# Shaping a nanobody against S100-A15A

The target is gorilla protein S100-A15A, a member of the S100 family.

Target sequence: MTDTPVEESLFQIIHCFHQYAARQGDMETLSLQELQALLMDNMPRFMDSLGQKEPYYVTELFQATDKNRDNQICFDEFLYILGKLVKDYHLQYHRQLCARYCAQHSLY

The site is mostly helical. It combines the target's nonpolar F11, I14, F17, M27 and F75 with its histidines H15 and H18 and its acidic D3, E8 and E28.

Starting nanobody: EVQLVESGGGLVQPGRSLTLSCAASGFTVELNVVGWYRQAPGKQRELVAAILRTIITYADSVKGRFTISRDNAKNSIYLQMNSLRPEDTALYYCAAVLLENMRGYWGQGTQVTVSS

Predicted complex (target, then binder):
Amino acid sequence: MTDTPVEESLFQIIHCFHQYAARQGDMETLSLQELQALLMDNMPRFMDSLGQKEPYYVTELFQATDKNRDNQICFDEFLYILGKLVKDYHLQYHRQLCARYCAQHSLY
Amino acid sequence: EVQLVESGGGLVQPGRSLTLSCAASGFTVELNVVGWYRQAPGKQRELVAAILRTIITYADSVKGRFTISRDNAKNSIYLQMNSLRPEDTALYYCAAVLLENMRGYWGQGTQVTVSS
């Protein structure tokens, strides 16, 4: 049975979460430190791009998601954080493309 | 009921090999995250190897020496441990995370002791 490219990508994300969650303690959740390691190891371009403008971006997003303040997030909360990361990165990239287009195609 | 039953542990000399087995029931090993963890006395439990679908991860300390495998027909996973070292001495746990509920389950553990 062959996974599609999208299915493979999703399984990679699931596996990556559990790889980092299992480093210390509970296989079901990530600490802030585990999330930071996961993102730096696996998503360095996202971290570099977003961190230039908001150096505490991940920490603040983690804290907002960790409502019970036990320094742990579950997989659902992790997916929310990834979605926010991807959205914010995509918006930055889109804004850059729009700025280049406007500069290149200016009409008087 | 989810159950994970490890076997195959024992006392072995350094440089030797050992194969651990884990029989699973109550879920399908093919469809979930399954793997091996270990805990040495006074230390935290650490990942040894895990598998999901075709994706396999090993701890750096065991890469090239240990191999995880899965037998879907027997609903079992294995850990082939080669070139064993005294620092591999630990209680080895079979573990699973079920994708349907994202809950983790542990076996009881099997002791591996590597000593002269």

Numbering runs sequentially along each chain, without an antibody scheme. Swaps are always in the binder, and each design is compared with the baseline, the best design so far. All structures and outcomes here are computed predictions about the interface, not measurements.

## Design 1: V97→F

Once V97→F is in the sequence, predicted affinity is slightly higher. In CDR3, valine rests against target H18 and M27. The larger ring also reaches target F17 and E28, which may explain the gain, and binder Y37 adds a hydrogen bond to target H18. The swap is kept.

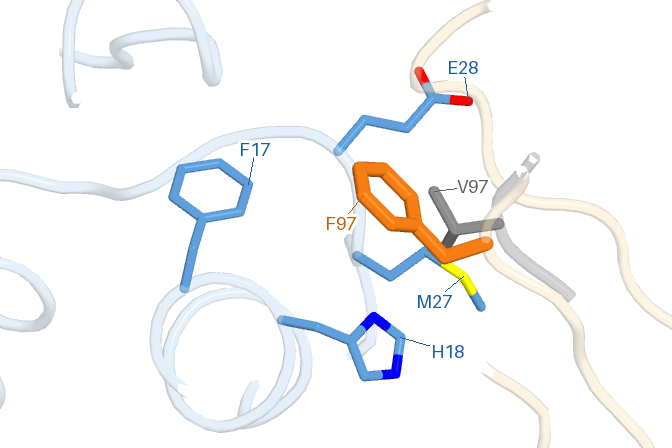
V97→F, with the old side chain gray, the new one orange, and target F17, H18, M27 and E28 blue. Only one of the repeated predictions is pictured each time, with dashes for its possible hydrogen bonds; a bond that most other predictions lack is treated as absent in the text.

## Design 2: I51→T, L52→V and T54→R

Per the model, these CDR2 swaps probably do not alter affinity much. Position 51 contributes little contact either way. The shorter V52 loses target I14, while R54 hydrogen-bonds to the backbone of target M1, so loss and gain may cancel. None is kept.

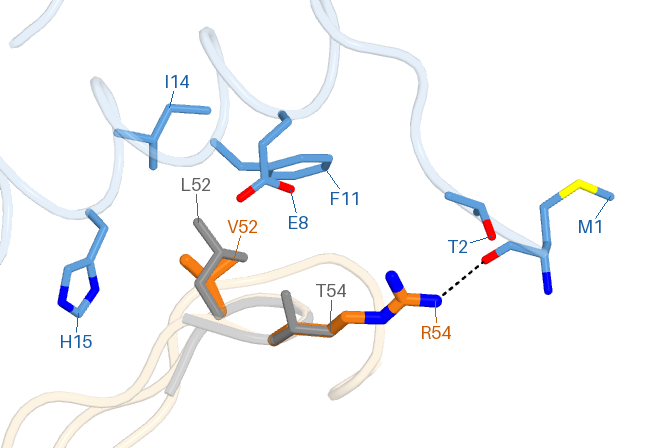
L52→V and T54→R near target M1, F11, I14 and H15.

## Design 3: I55→F and M102→W

Probably, I55→F and M102→W leave the modelled binder holding the target more tightly. F55 in CDR2 meets target F11, Q12 and H15, as isoleucine does, while W102 in CDR3 keeps target F75 and adds I14. Broader rings may bury more surface, though neither swap can be credited alone. Both carry forward.

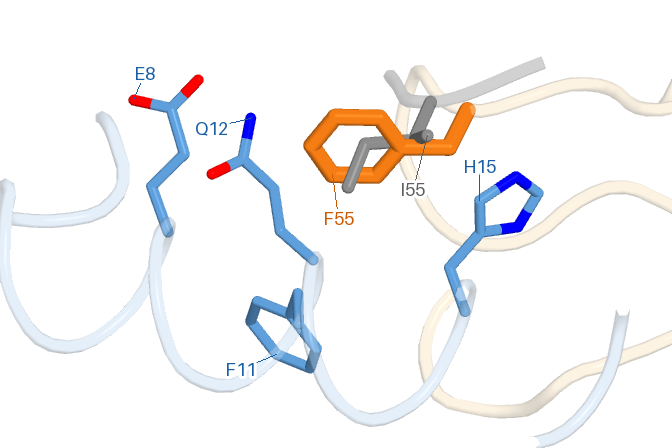
I55→F beside target E8, F11, Q12 and H15.

## Design 4: T54→R, F97→H and E100→P

The predicted outcome of these swaps for target engagement is a slight improvement. Position 54, previously without a steady partner, forms a salt bridge with target E8. H97 gives up most of phenylalanine's packing, and P100 only grazes target F75 and D76. The new charge pair may outweigh the lost packing. All three join the baseline.

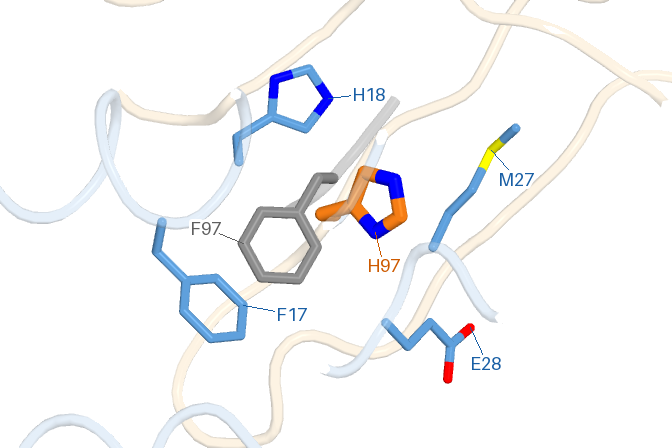
F97→H among target F17, H18, M27 and E28.

## Design 5: T57→S

Computed binding after T57→S is on par with the baseline's. Threonine in CDR2 brushes target H15 and Q19, and serine settles against Q19. The missing methyl seems to matter little here. T57 stays.

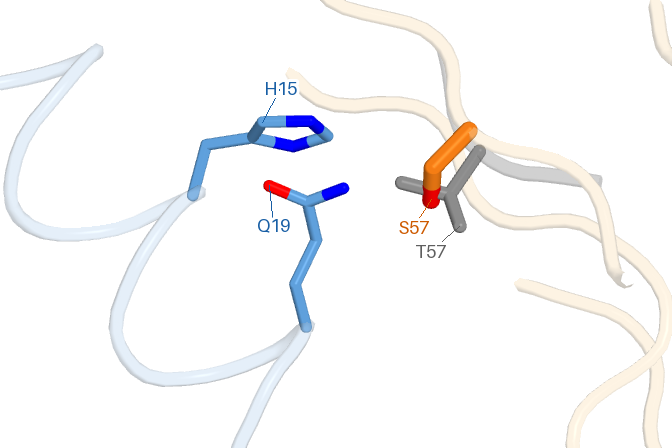
T57→S beside target H15 and Q19.

## Design 6: R53→D and W102→N

With R53→D and W102→N in place, expected affinity is far lower. In the baseline, R53 of CDR2 pairs with target D3 and leans on F11, while W102 covers a patch including target I14, F17 and F75. The variant cannot be placed reliably, so charge repulsion and lost nonpolar cover are only plausible causes. Both swaps are dropped.

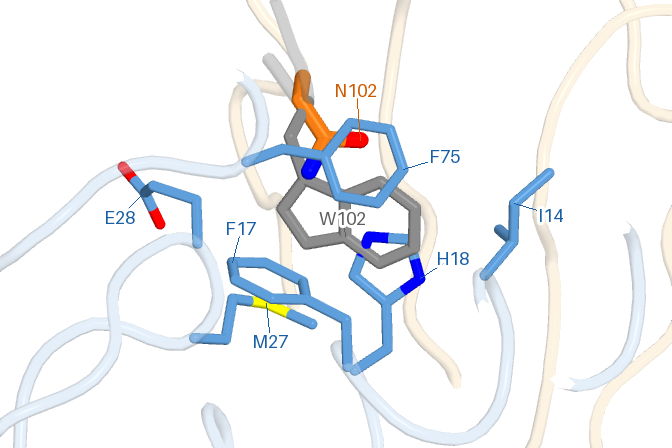
W102→N near target I14, F17, H18 and F75.

## Design 7: F55→S

According to the model, F55→S probably lowers affinity. The binder shifts, and serine hydrogen-bonds to target E8, Q12 and H15, while binder Y37 loses its contact with target M27. The new polar bonds apparently cannot replace the ring's broad packing surface. F55 stays.

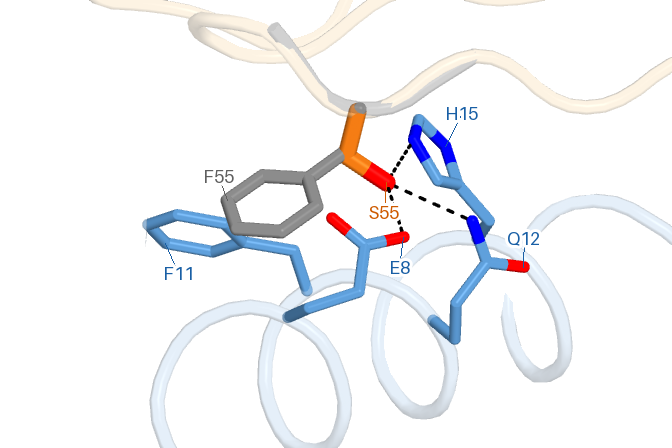
F55→S near target E8, F11, Q12 and H15, with the old binder laid onto the new pose.

## Design 8: V33→T and R53→F

These swaps probably leave the binder attached far less tightly, as modelled. No trustworthy arrangement emerges. In the baseline, V33 of CDR1 touches target H18. Phenylalanine cannot reproduce R53's salt bridge to target D3, a likely cost, but this design cannot separate the two swaps. The baseline stands.

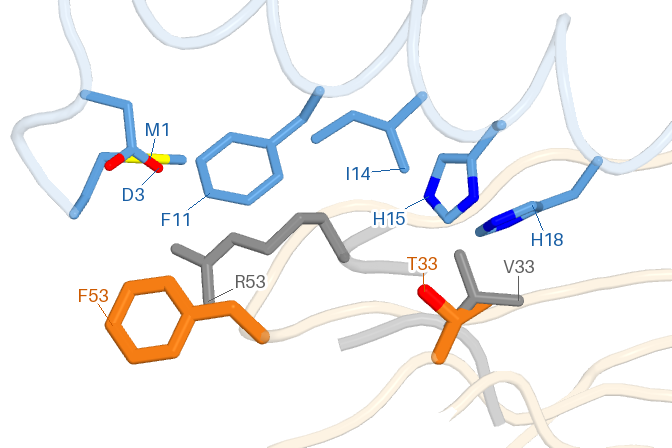
V33→T and R53→F near target D3, F11 and H18.

## Design 9: L52→P

The computed result of L52→P is a large loss of engagement. Leucine nestles against target F11, I14 and H15. Proline is shorter and constrains the backbone, so it may distort CDR2, although the complex is too uncertain to show this. L52 stays.

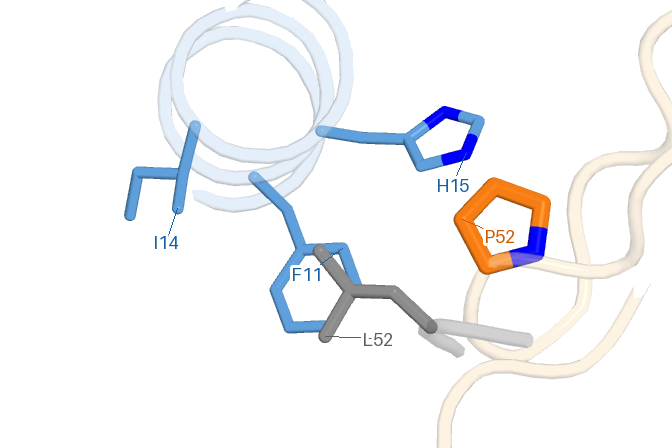
L52→P beside target F11, I14 and H15.

## Design 10: R53→Y and N101→R

Predicted binding after R53→Y and N101→R is far worse than the baseline's. The binder finds no convincing placement. N101 in CDR3 only skims target D76, so suspicion falls mainly on removing the charge that pairs with target D3. Neither swap is kept.

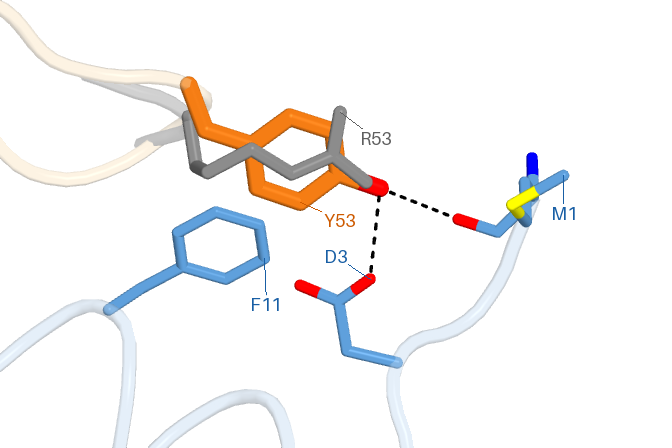
R53→Y near target M1, D3 and F11.

## Design 11: I56→N

Once I56→N is in the sequence, modelled affinity is essentially unchanged. Both side chains at this CDR2 position hardly reach target H15, which may be why polarity matters little. I56 stays.

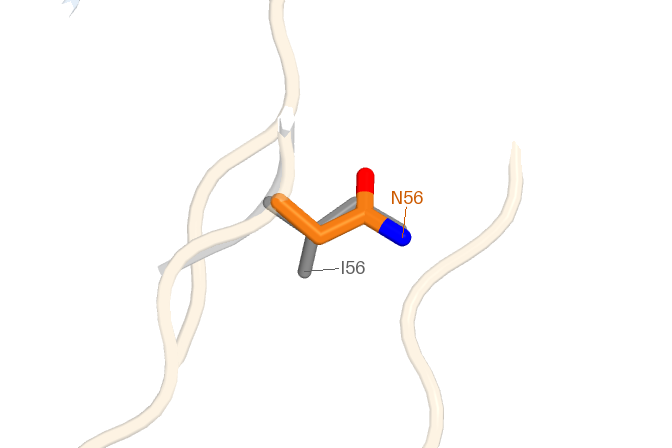
I56→N, with no target residue close enough to draw.

## Design 12: A50→T, L52→T and L99→V

Per the model, these swaps probably lower affinity sharply. In the baseline, A50 lightly touches target H18, L52 covers target F11, I14 and H15, and L99 spans target I14 and F75. Shortening both leucines could strip nonpolar packing, but there is no dependable structure to confirm it. All three are dropped.

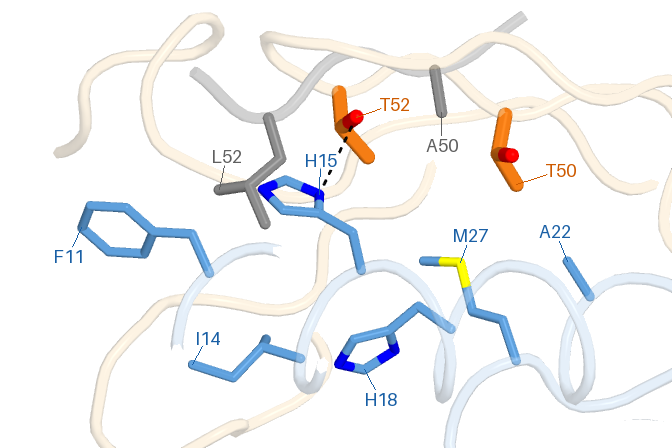
L52→T and A50→T near target F11, I14, H15 and H18.

## Design 13: T57→L

Probably, T57→L leaves the predicted complex less tight. Leucine presses on target H18 and Q19, while binder L47 loses target H18. Target E28 trades a hydrogen bond with binder G104's backbone for one with binder H97. Extra bulk may unsettle the fit, whereas the small serine is tolerated. T57 stays.

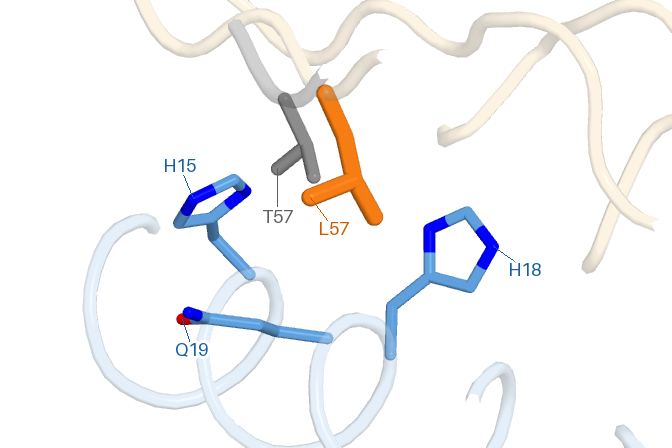
T57→L beside target H15, H18 and Q19.

## Design 14: R53→Q

The predicted outcome of R53→Q for engagement is a large loss. No reliable complex emerges, and this time position 53 is isolated. Glutamine is polar but neutral, suggesting that arginine's charge and reach toward target D3 matter. The aspartate, phenylalanine and tyrosine designs fit that reading. R53 stays.

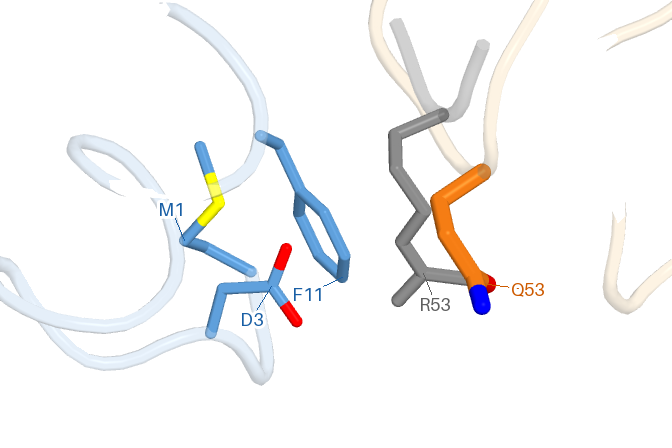
R53→Q near target M1, D3 and F11.

## Design 15: H97→V and W102→M

Modelled binding after H97→V and W102→M roughly matches the baseline's. V97 sits against target M27, and M102 keeps target I14, F17 and F75 but releases H18 and E28. Binder T57 gains a hydrogen bond to target H15 while binder R54 loses its salt bridge, perhaps an even trade. The baseline stands.

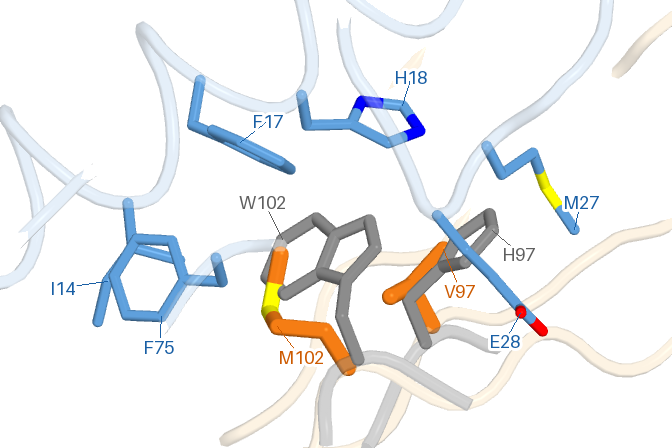
W102→M and H97→V near target I14, F17, M27 and F75.

## Design 16: V33→T

With V33→T in the sequence, predicted affinity is higher. Threonine touches target H18 as valine does, so its own contacts do not explain the gain. Elsewhere, binder T57 gains hydrogen bonds to target H15 and Q19, suggesting a subtly better fit. The swap is kept, and it points to R53→F as the likely problem in design 8.

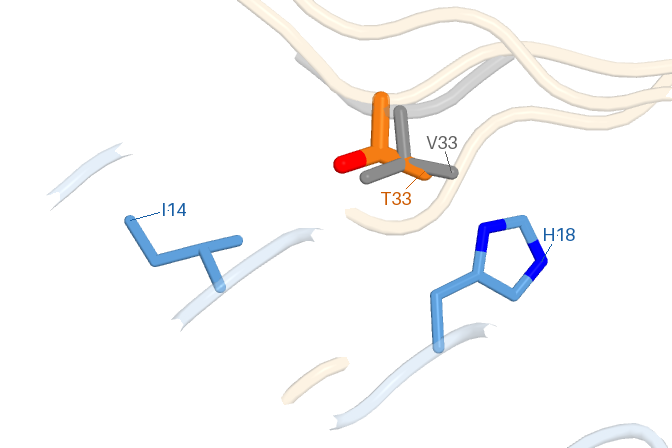
V33→T beside target I14 and H18.

## Design 17: W102→M

Per the model, W102→M probably boosts affinity slightly. Methionine retains target I14, F17 and F75 while withdrawing from H18 and E28. Binder H97 now hydrogen-bonds to target H18, perhaps given room by the slimmer side chain, although binder T57 loses its bond to target Q19. This hints that design 3's gain comes from F55, though the surrounding sequence differs. The swap is kept.

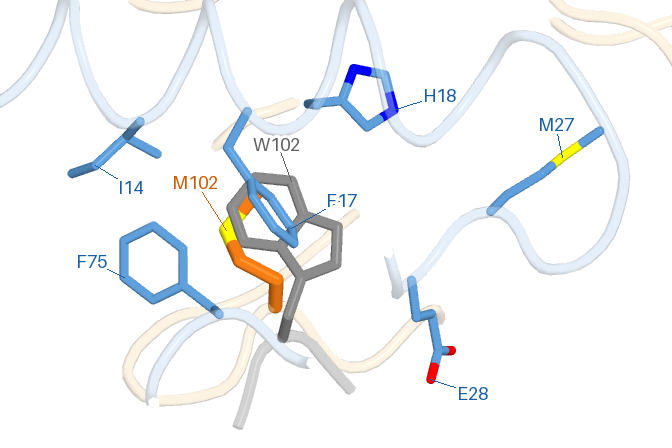
W102→M near target I14, F17, H18 and F75.

## The resulting nanobody

Design 17 is the best overall, differing from the start by V33→T, T54→R, I55→F, V97→H and E100→P. Its predicted binding is far better than the start's, with moderate confidence in the modelled interface.

Final sequence: EVQLVESGGGLVQPGRSLTLSCAASGFTVELNTVGWYRQAPGKQRELVAAILRRFITYADSVKGRFTISRDNAKNSIYLQMNSLRPEDTALYYCAAHLLPNMRGYWGQGTQVTVSS

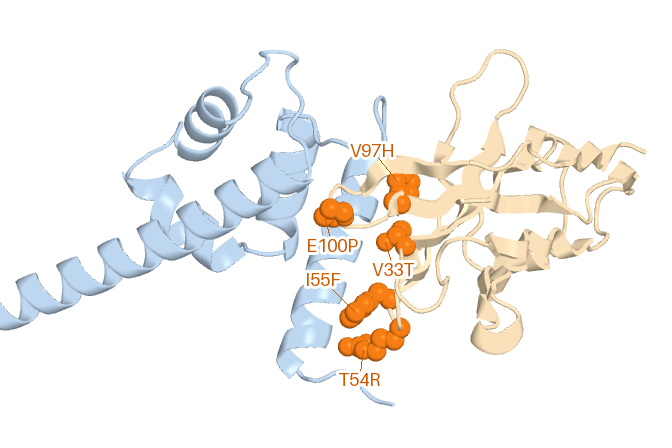
The final complex, with the target pale blue, the binder pale orange and side chains that differ from the start as orange spheres.

## What this target wants

The predictions favor a CDR2 that combines positive charge with nonpolar bulk. Binder R53 pairs with target D3, while binder L52 and F55 cover the helix around target F11 and H15. Binder R54 pairs with target E8, though its benefit is never isolated.

Around target H18, they favor the binder's polar T33, Y37 and H97, with a small hydroxyl-bearing residue at position 57 facing target H15 and Q19. The binder's nonpolar L99 and M102 cover target I14 and F75, and its framework, including W106, rests on target M27.

They disfavor replacing R53, putting proline at 52, shrinking F55 to serine or enlarging T57 to leucine. The last two add hydrogen bonds or packing yet lower predicted affinity, so a new contact must be weighed against what it displaces.